# Exploring a nanobody's interface with a Pseudomonas DUF4019 protein

The target is a DUF4019 domain-containing protein from the Pseudomonas syringae group, possibly a single domain of it.

Target sequence: MFTCAFNAVADEPYDGIPDALLSKLAVNDYEGAVDSIFSNMKDDQAAQFKAGFLSTAKEWGNYTYSELYRTEAIGSRLVRLTYIIGTDKRPMMLTMTLYKPTQRWDIRGFQFTTKLDEIMKQSVVND

Starting nanobody: QVQLQESGGGLVQAGGSLRLSCAASGRTVGDLDVGWFRKAPGKEREFVAAIQGFAGTIYYADSVKGRFAFSRDNAKNTVYLQMNSLKPEDTAVYYCVASGWHSAFPSDPEEYDYWGQGTQVTVSS

Predicted complex (target, then binder):
């Protein structure tokens, strides 16, 4: 069976956007994680989201694991990735919507929640 | 599980004011990202305002900045849009929107799971 460009080498799918976020979370660098999503933090929208994310992180705890829970693809240029990311205290669920209009992937959606009711709604049995 | 009910729309003369209300049930508005979008005939949905994150920071579209004021009353589980200095181009159906998730893209209507039925605002010249 042919495995294309991904044989035994850590690949950076989606121009490395998910890996950049997850690698920062894995070392409890929440500021670095949110900065990896926004290349320029001078935007008011990005700054406001960053403040909210960091406020949540203060009570979240220390990272223990992450899992890709769901991949929703339409063709080869649009994807939504859903991660469950846990700490020693509680989980967070996080989604990224990524789109490749030409040569590079862009983030077109990014959401998170730490509310268990919202997380449990993502269960296949509940959907 | 989240129901949003808008009220306060109506007919007003240019330069006038209206206050829209959005009462939420099922969830506490303080736990939600909440916003307003509007739809005029022949136009796509347009972002108006939203409260983002736990700090209560409010975004406005450039077209309404300085004229509209978004507020939240957690005790009444209600958000408000105070619309001042109204112009004919503000005529639209105004929708209250909400999400249980915190979005980095508050001006994108696809980031909101809950939508009210809308309330008509008509600004006469």

Every structure and binding outcome here comes from computation, and nothing has been tested at the bench. Residues are numbered sequentially along each chain, without an antibody numbering scheme.

The nanobody starts with CDR3 lying along a target strand: H102 and A104 form backbone hydrogen bonds with target F112 and F110, flanked by packing from W101 and F105. CDR2 rests on the helix carrying target Q48 and T56. In CDR1, R27 and D31 form salt bridges with target E118 and K115.

Each variant is built on and compared with the reference, the best design so far.

## 1. G100Q

G100 in CDR3 only grazes target T113 and E118. Suppose it became glutamine: what would happen to binding?

Result: Probably little change, so the reference stays. Q100 packs against target E118, and binder R27 gains a salt bridge with target D117. These polar contacts may only repay the cost of displacing water.

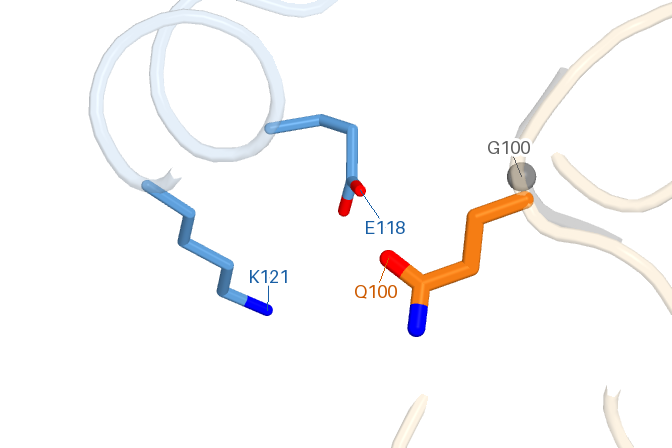
G100Q near target E118 and K121, with the old side chain gray, the new one orange and target residues blue. These views use one predicted model apiece and draw its polar contacts as dashes; the discussion ignores those that don't recur across predictions.

## 2. S103M and A104Y

In CDR3, S103 brushes target F49, F110 and Q111, while A104 packs against target F38, F49 and F110. Does enlarging them to methionine and tyrosine reduce binding?

Result: Yes, predicted binding falls, and the pair is dropped. No reliable pose emerges. Methionine might crowd the strand pairing, or tyrosine might bury its hydroxyl without a partner, but the two cannot be separated.

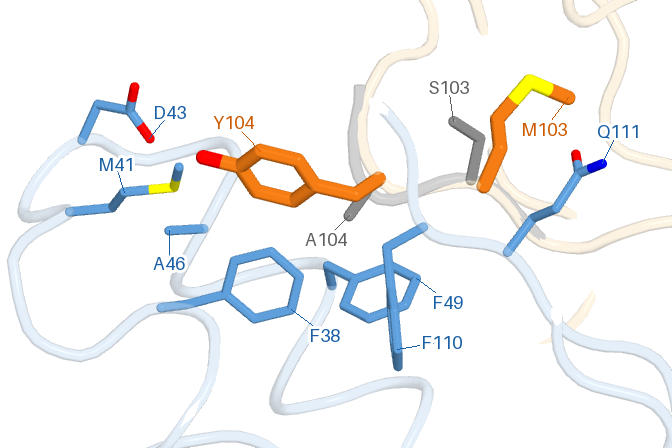
S103M and A104Y with target F38, F49, F110 and Q111.

## 3. D31Q and Y59A

D31 in CDR1 pairs with target K115, and Y59 in CDR2 leans on target Q45 and Q48. Is switching to glutamine and alanine a gain or a loss?

Result: Seemingly a wash in predicted binding, leaving the reference unchanged. Q31 still touches target K115 but loses the salt bridge. Binder A59 and I58 make backbone hydrogen bonds to target Q48, which may offset the losses.

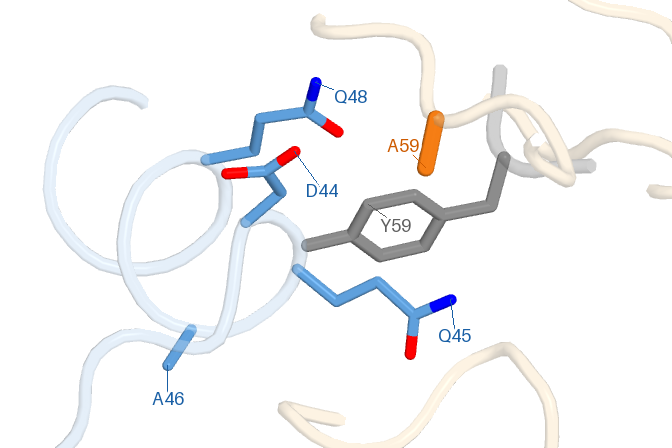
Y59A beside target Q45 and Q48.

## 4. T57F

T57 in CDR2 rests against target Q48. Suppose phenylalanine took its place: how would binding respond?

Result: It would likely improve, and this variant becomes the reference. F57 lies on target A51 and G52. These small residues leave a flat stretch of helix exposed, which plausibly suits a nonpolar ring.

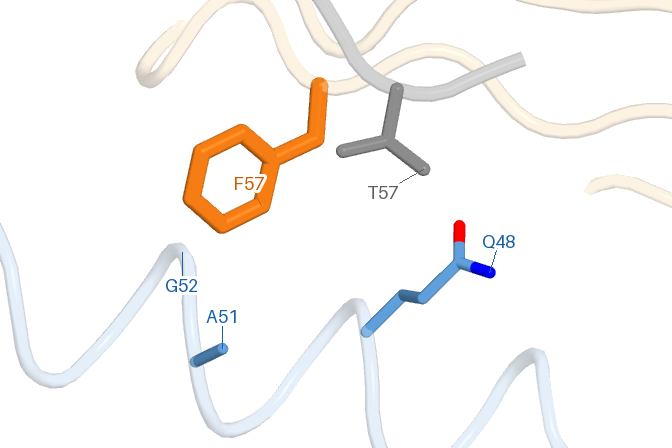
T57F with target Q48, A51 and G52.

## 5. G100N and A104L

In CDR3, G100 skims target T113 and E118, and A104 now touches target F49 and F110. Does introducing asparagine and leucine reduce binding?

Result: No, predicted binding increases, and both mutations carry forward. L104 reaches target V34, I37, F38, F53 and F110, keeping its backbone hydrogen bond. N100 meets target E118, binder R27 pairs with target D117, and binder F54 shifts toward target E59.

Filling a hydrophobic pocket is an appealing explanation, since G100Q made similar polar contacts to little effect. Still, neither mutation is tested alone.

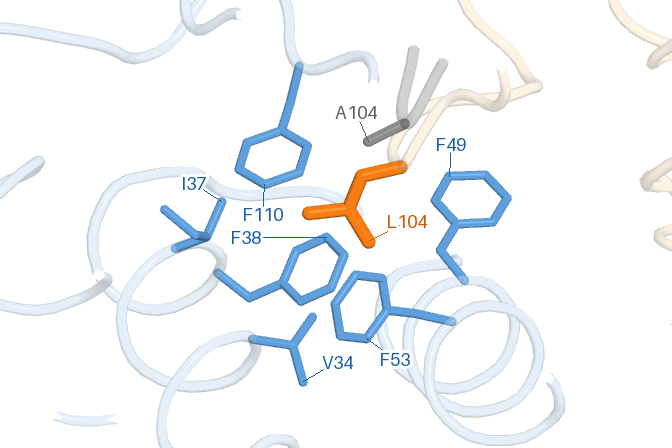
A104L among target V34, I37, F38, F49, F53 and F110.

## 6. F54Q

F54 in CDR2 packs against target E59. Would you call glutamine here a gain or a loss?

Result: Seemingly a loss in predicted binding, so F54 stays. Q54 finds no lasting contact, although binder D31 gains a backbone hydrogen bond to target K115. A flexible polar chain probably cannot replace the ring's broad packing surface.

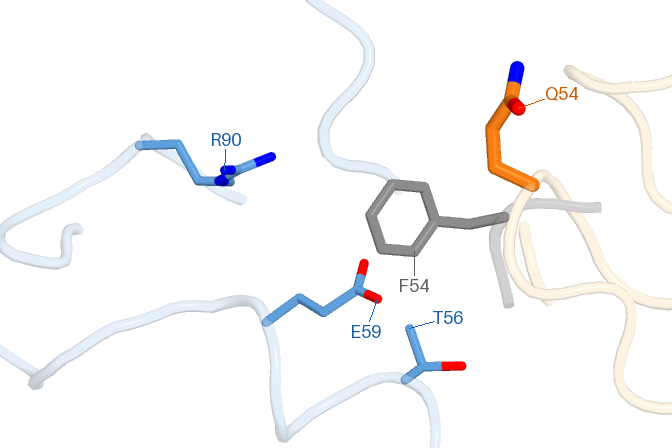
F54Q near target T56, E59 and R90.

## 7. F57Y

The binder's F57 covers target A51 and G52. Suppose it gained a hydroxyl, becoming tyrosine: what would follow?

Result: Binding would probably weaken, and the reference stands. Y57 touches the same residues, so the contacts do not explain the decline. Perhaps the hydroxyl loses water without finding a partner.

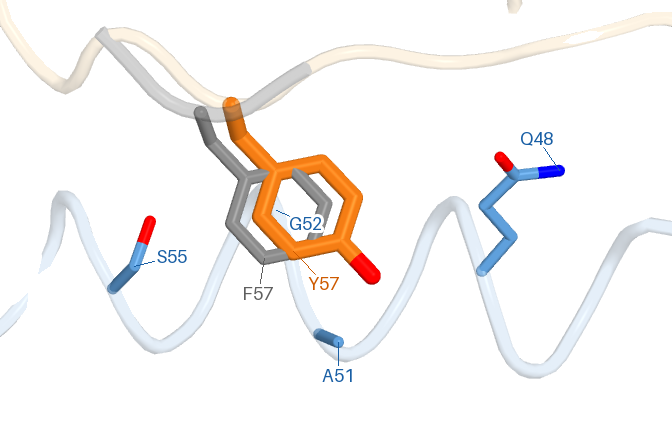
F57Y with target Q48, A51, G52 and S55.

## 8. Q52Y and H102I

Q52 in CDR2 lightly touches target G52, S55, T56 and F112. H102 in CDR3 packs against target F112 and bonds to its backbone. Does substituting tyrosine and isoleucine, respectively, reduce binding?

Result: Yes, predicted binding drops sharply, and neither is kept. The variant has no dependable pose. Tyrosine may crowd the helix, or branched isoleucine may fit poorly against target F112; either could be responsible.

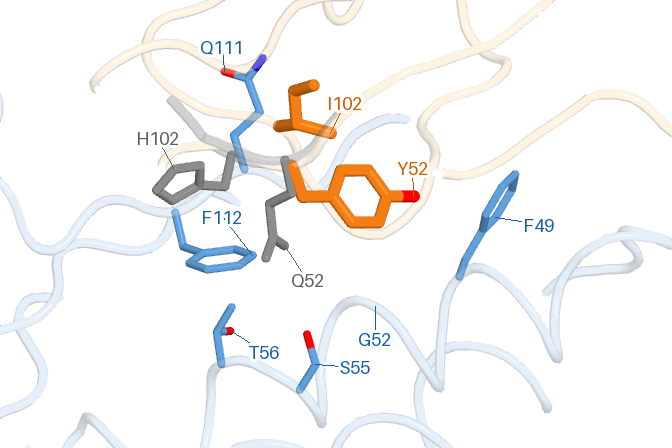
Q52Y and H102I, laid onto the earlier design's pose, near target G52, S55, T56 and F112.

## 9. F54M and S107G

The binder's F54 contacts target E59, while S107 in CDR3 grazes target D43, Q45 and F49. Do methionine and glycine here amount to a gain or a loss?

Result: Seemingly a large loss in predicted binding, and the pair is discarded. M54 settles on target T56, G107 makes no stable contact, and binder Y59 leaves target G52. Losing the ring may hurt, as with F54Q, and glycine could also loosen CDR3.

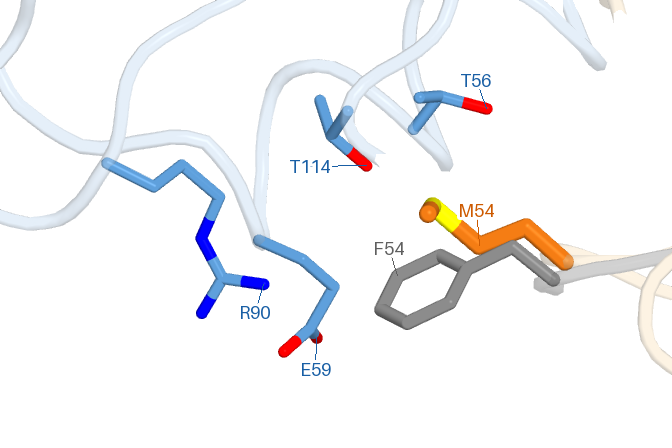
F54M with target T56, E59, R90 and T114.

## 10. D31E and F57Y

The binder's D31 forms a salt bridge with target K115, and F57 sits on target A51 and G52. Suppose they became glutamate and tyrosine: how would binding fare?

Result: It would probably weaken, so the reference remains. E31 trades the salt bridge for a backbone hydrogen bond to target K115, while Y57 keeps the ring's contacts. F57Y alone is already unfavorable, and the longer acid apparently does not rescue it.

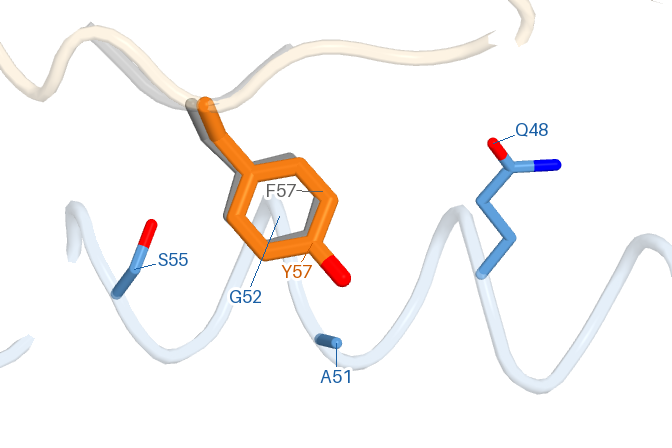
F57Y beside target A51, G52 and S55.

## 11. A55P and F105G

A55 in CDR2 touches target T56. F105 in CDR3 nestles among target I37, F38, M41, I107, G109 and F110. Does changing them to proline and glycine reduce binding?

Result: Yes, predicted binding falls steeply, and both are rejected. No convincing pose is found. Removing the ring likely empties a hydrophobic site, though proline may also distort CDR2.

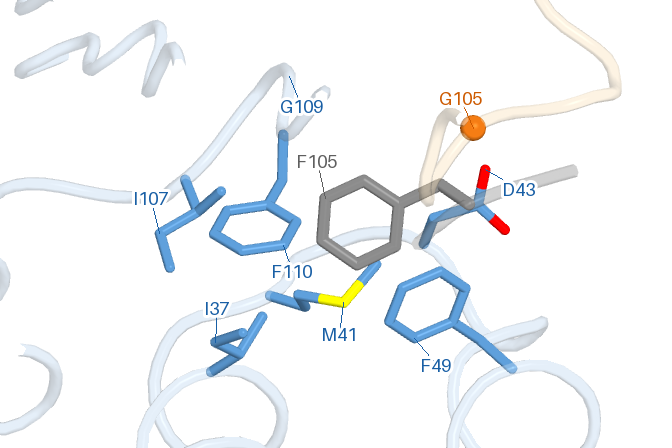
F105G with target I37, M41, I107, G109 and F110.

## 12. D31E and F57N

The binder's D31 pairs with target K115, and F57 lies across target A51 and G52. Would you expect a gain or a loss from glutamate and asparagine?

Result: Seemingly a large loss in predicted binding; the reference holds. E31 keeps the salt bridge. N57 touches target G52 and hydrogen-bonds to the backbone of target Q48, but leaves target A51. Binder Y60 loses its backbone hydrogen bond to target Q48. The new polar contact may be poor compensation for the ring, although D31E could contribute.

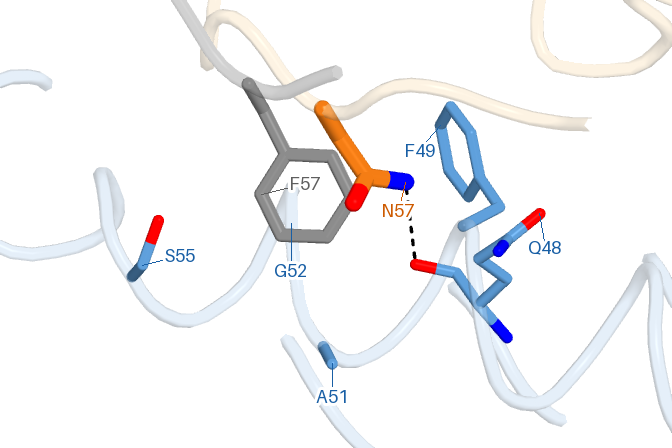
F57N near target Q48, A51 and G52.

## 13. F57W and L104M

The binder's F57 rests on target A51 and G52, and L104 contacts target V34, I37, F38, F53 and F110. Suppose tryptophan and methionine replaced them: what would happen?

Result: Binding would probably weaken, so neither carries forward. W57 reaches no additional residues, M104 loses target V34 and I37, and binder Y60 loses its bond to target Q48. An oversized ring, poorer pocket filling or both could explain it.

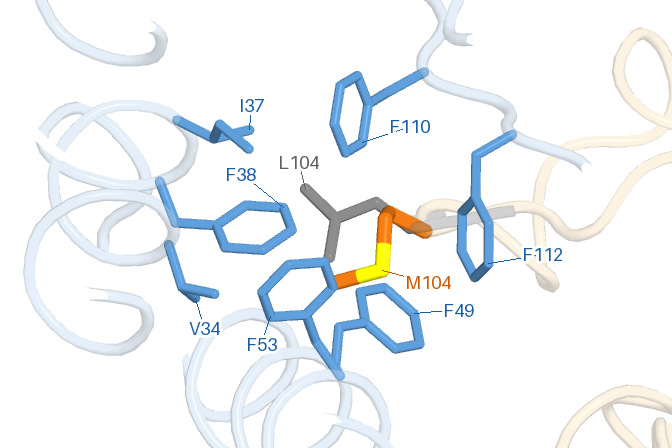
L104M among target V34, I37, F38, F53 and F110.

## 14. F57V

The binder's F57 spans target A51 and G52. Does valine here reduce binding?

Result: Yes, predicted binding is much weaker, and F57 stays. V57 reaches only target G52, and a new hydrogen bond from binder E111 to the backbone of target F110 does not compensate. Being hydrophobic seems insufficient: valine, like the original threonine, is short and branched.

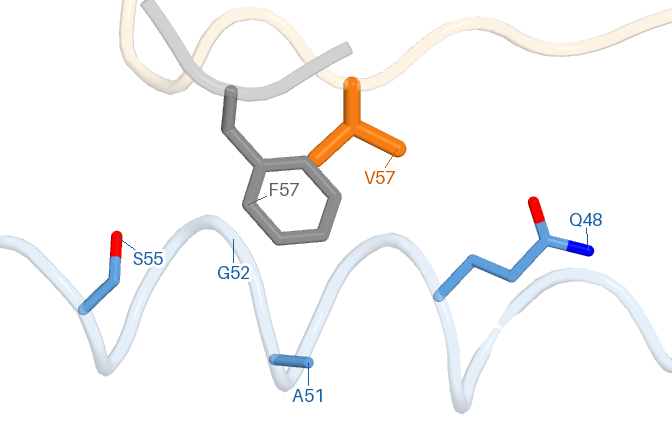
F57V with target Q48, A51, G52 and S55.

## 15. A55I and Y59V

In CDR2, A55 touches target T56, and Y59 now packs against target Q48, F49 and G52. Are isoleucine and valine here a gain or a loss?

Result: Seemingly a heavy loss in predicted binding, and both are set aside. I55 adds contact with target G52, but V59 touches only target Q45. Binder F54 and Y60 lose their contacts with target E59 and Q48. CDR2 may be shifting out of place. Y59A was tolerated with D31Q in the starting design, so losing tyrosine need not be the cause.

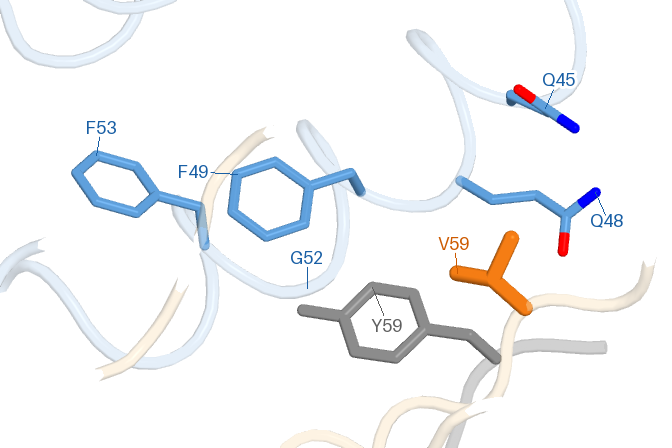
Y59V beside target Q45, Q48, F49 and G52.

## 16. Q52N and L104F

The binder's Q52 skims target G52, S55, T56 and F112, while L104 packs against target V34, I37, F38, F53 and F110. Suppose they became asparagine and phenylalanine: what would binding do?

Result: It would likely improve, and this variant becomes the reference. N52 hydrogen-bonds to target T56. F104 gives up target V34, I37 and F38 but contacts target F53, T56, W60, F110 and F112, retaining its backbone bond. A well-placed amide and aromatic packing could both help; their shares are unknown.

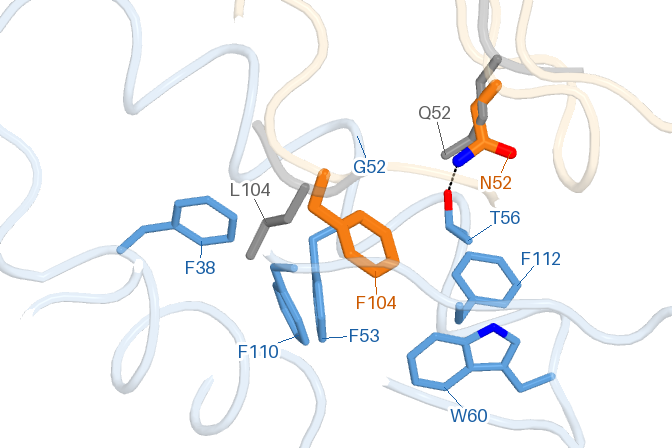
Q52N and L104F with target F53, T56, W60, F110 and F112.

## The best design and what the target favors

The best design carries Q52N, T57F, G100N and A104F. It is predicted to bind far better than the start, with a confidently modelled interface.

Final sequence: QVQLQESGGGLVQAGGSLRLSCAASGRTVGDLDVGWFRKAPGKEREFVAAINGFAGFIYYADSVKGRFAFSRDNAKNTVYLQMNSLKPEDTAVYYCVASNWHSFFPSDPEEYDYWGQGTQVTVSS

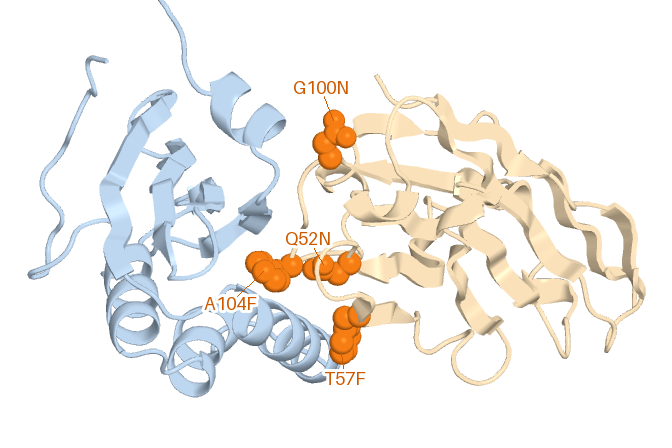
The final complex, with the target pale blue, the binder pale orange and side chains that differ from the start as orange spheres.

The predictions favor a CDR3 whose backbone pairs with target F110 and F112 through binder positions 104 and 102, flanked by the large hydrophobic W101 and F105. Binder position 104 appears to suit leucine or phenylalanine, though each arrives with another mutation.

In CDR2, the clearest preference is phenylalanine at 57, over target A51 and G52. The predictions also favor keeping F54, which finally packs against target T56, E59, W60, R90, F112 and T114. Around these rings, binder N52 and N100 hydrogen-bond to target T56 and E118, and binder R27 and D31 complement target D117, E118 and K115.

The predictions disfavor short or polar side chains at binder position 57, even tyrosine, and replacing the ring at 54. Paired mutations also suggest caution about bulk at binder positions 52 and 103, changes to A55 or H102, and glycine at 105 or 107.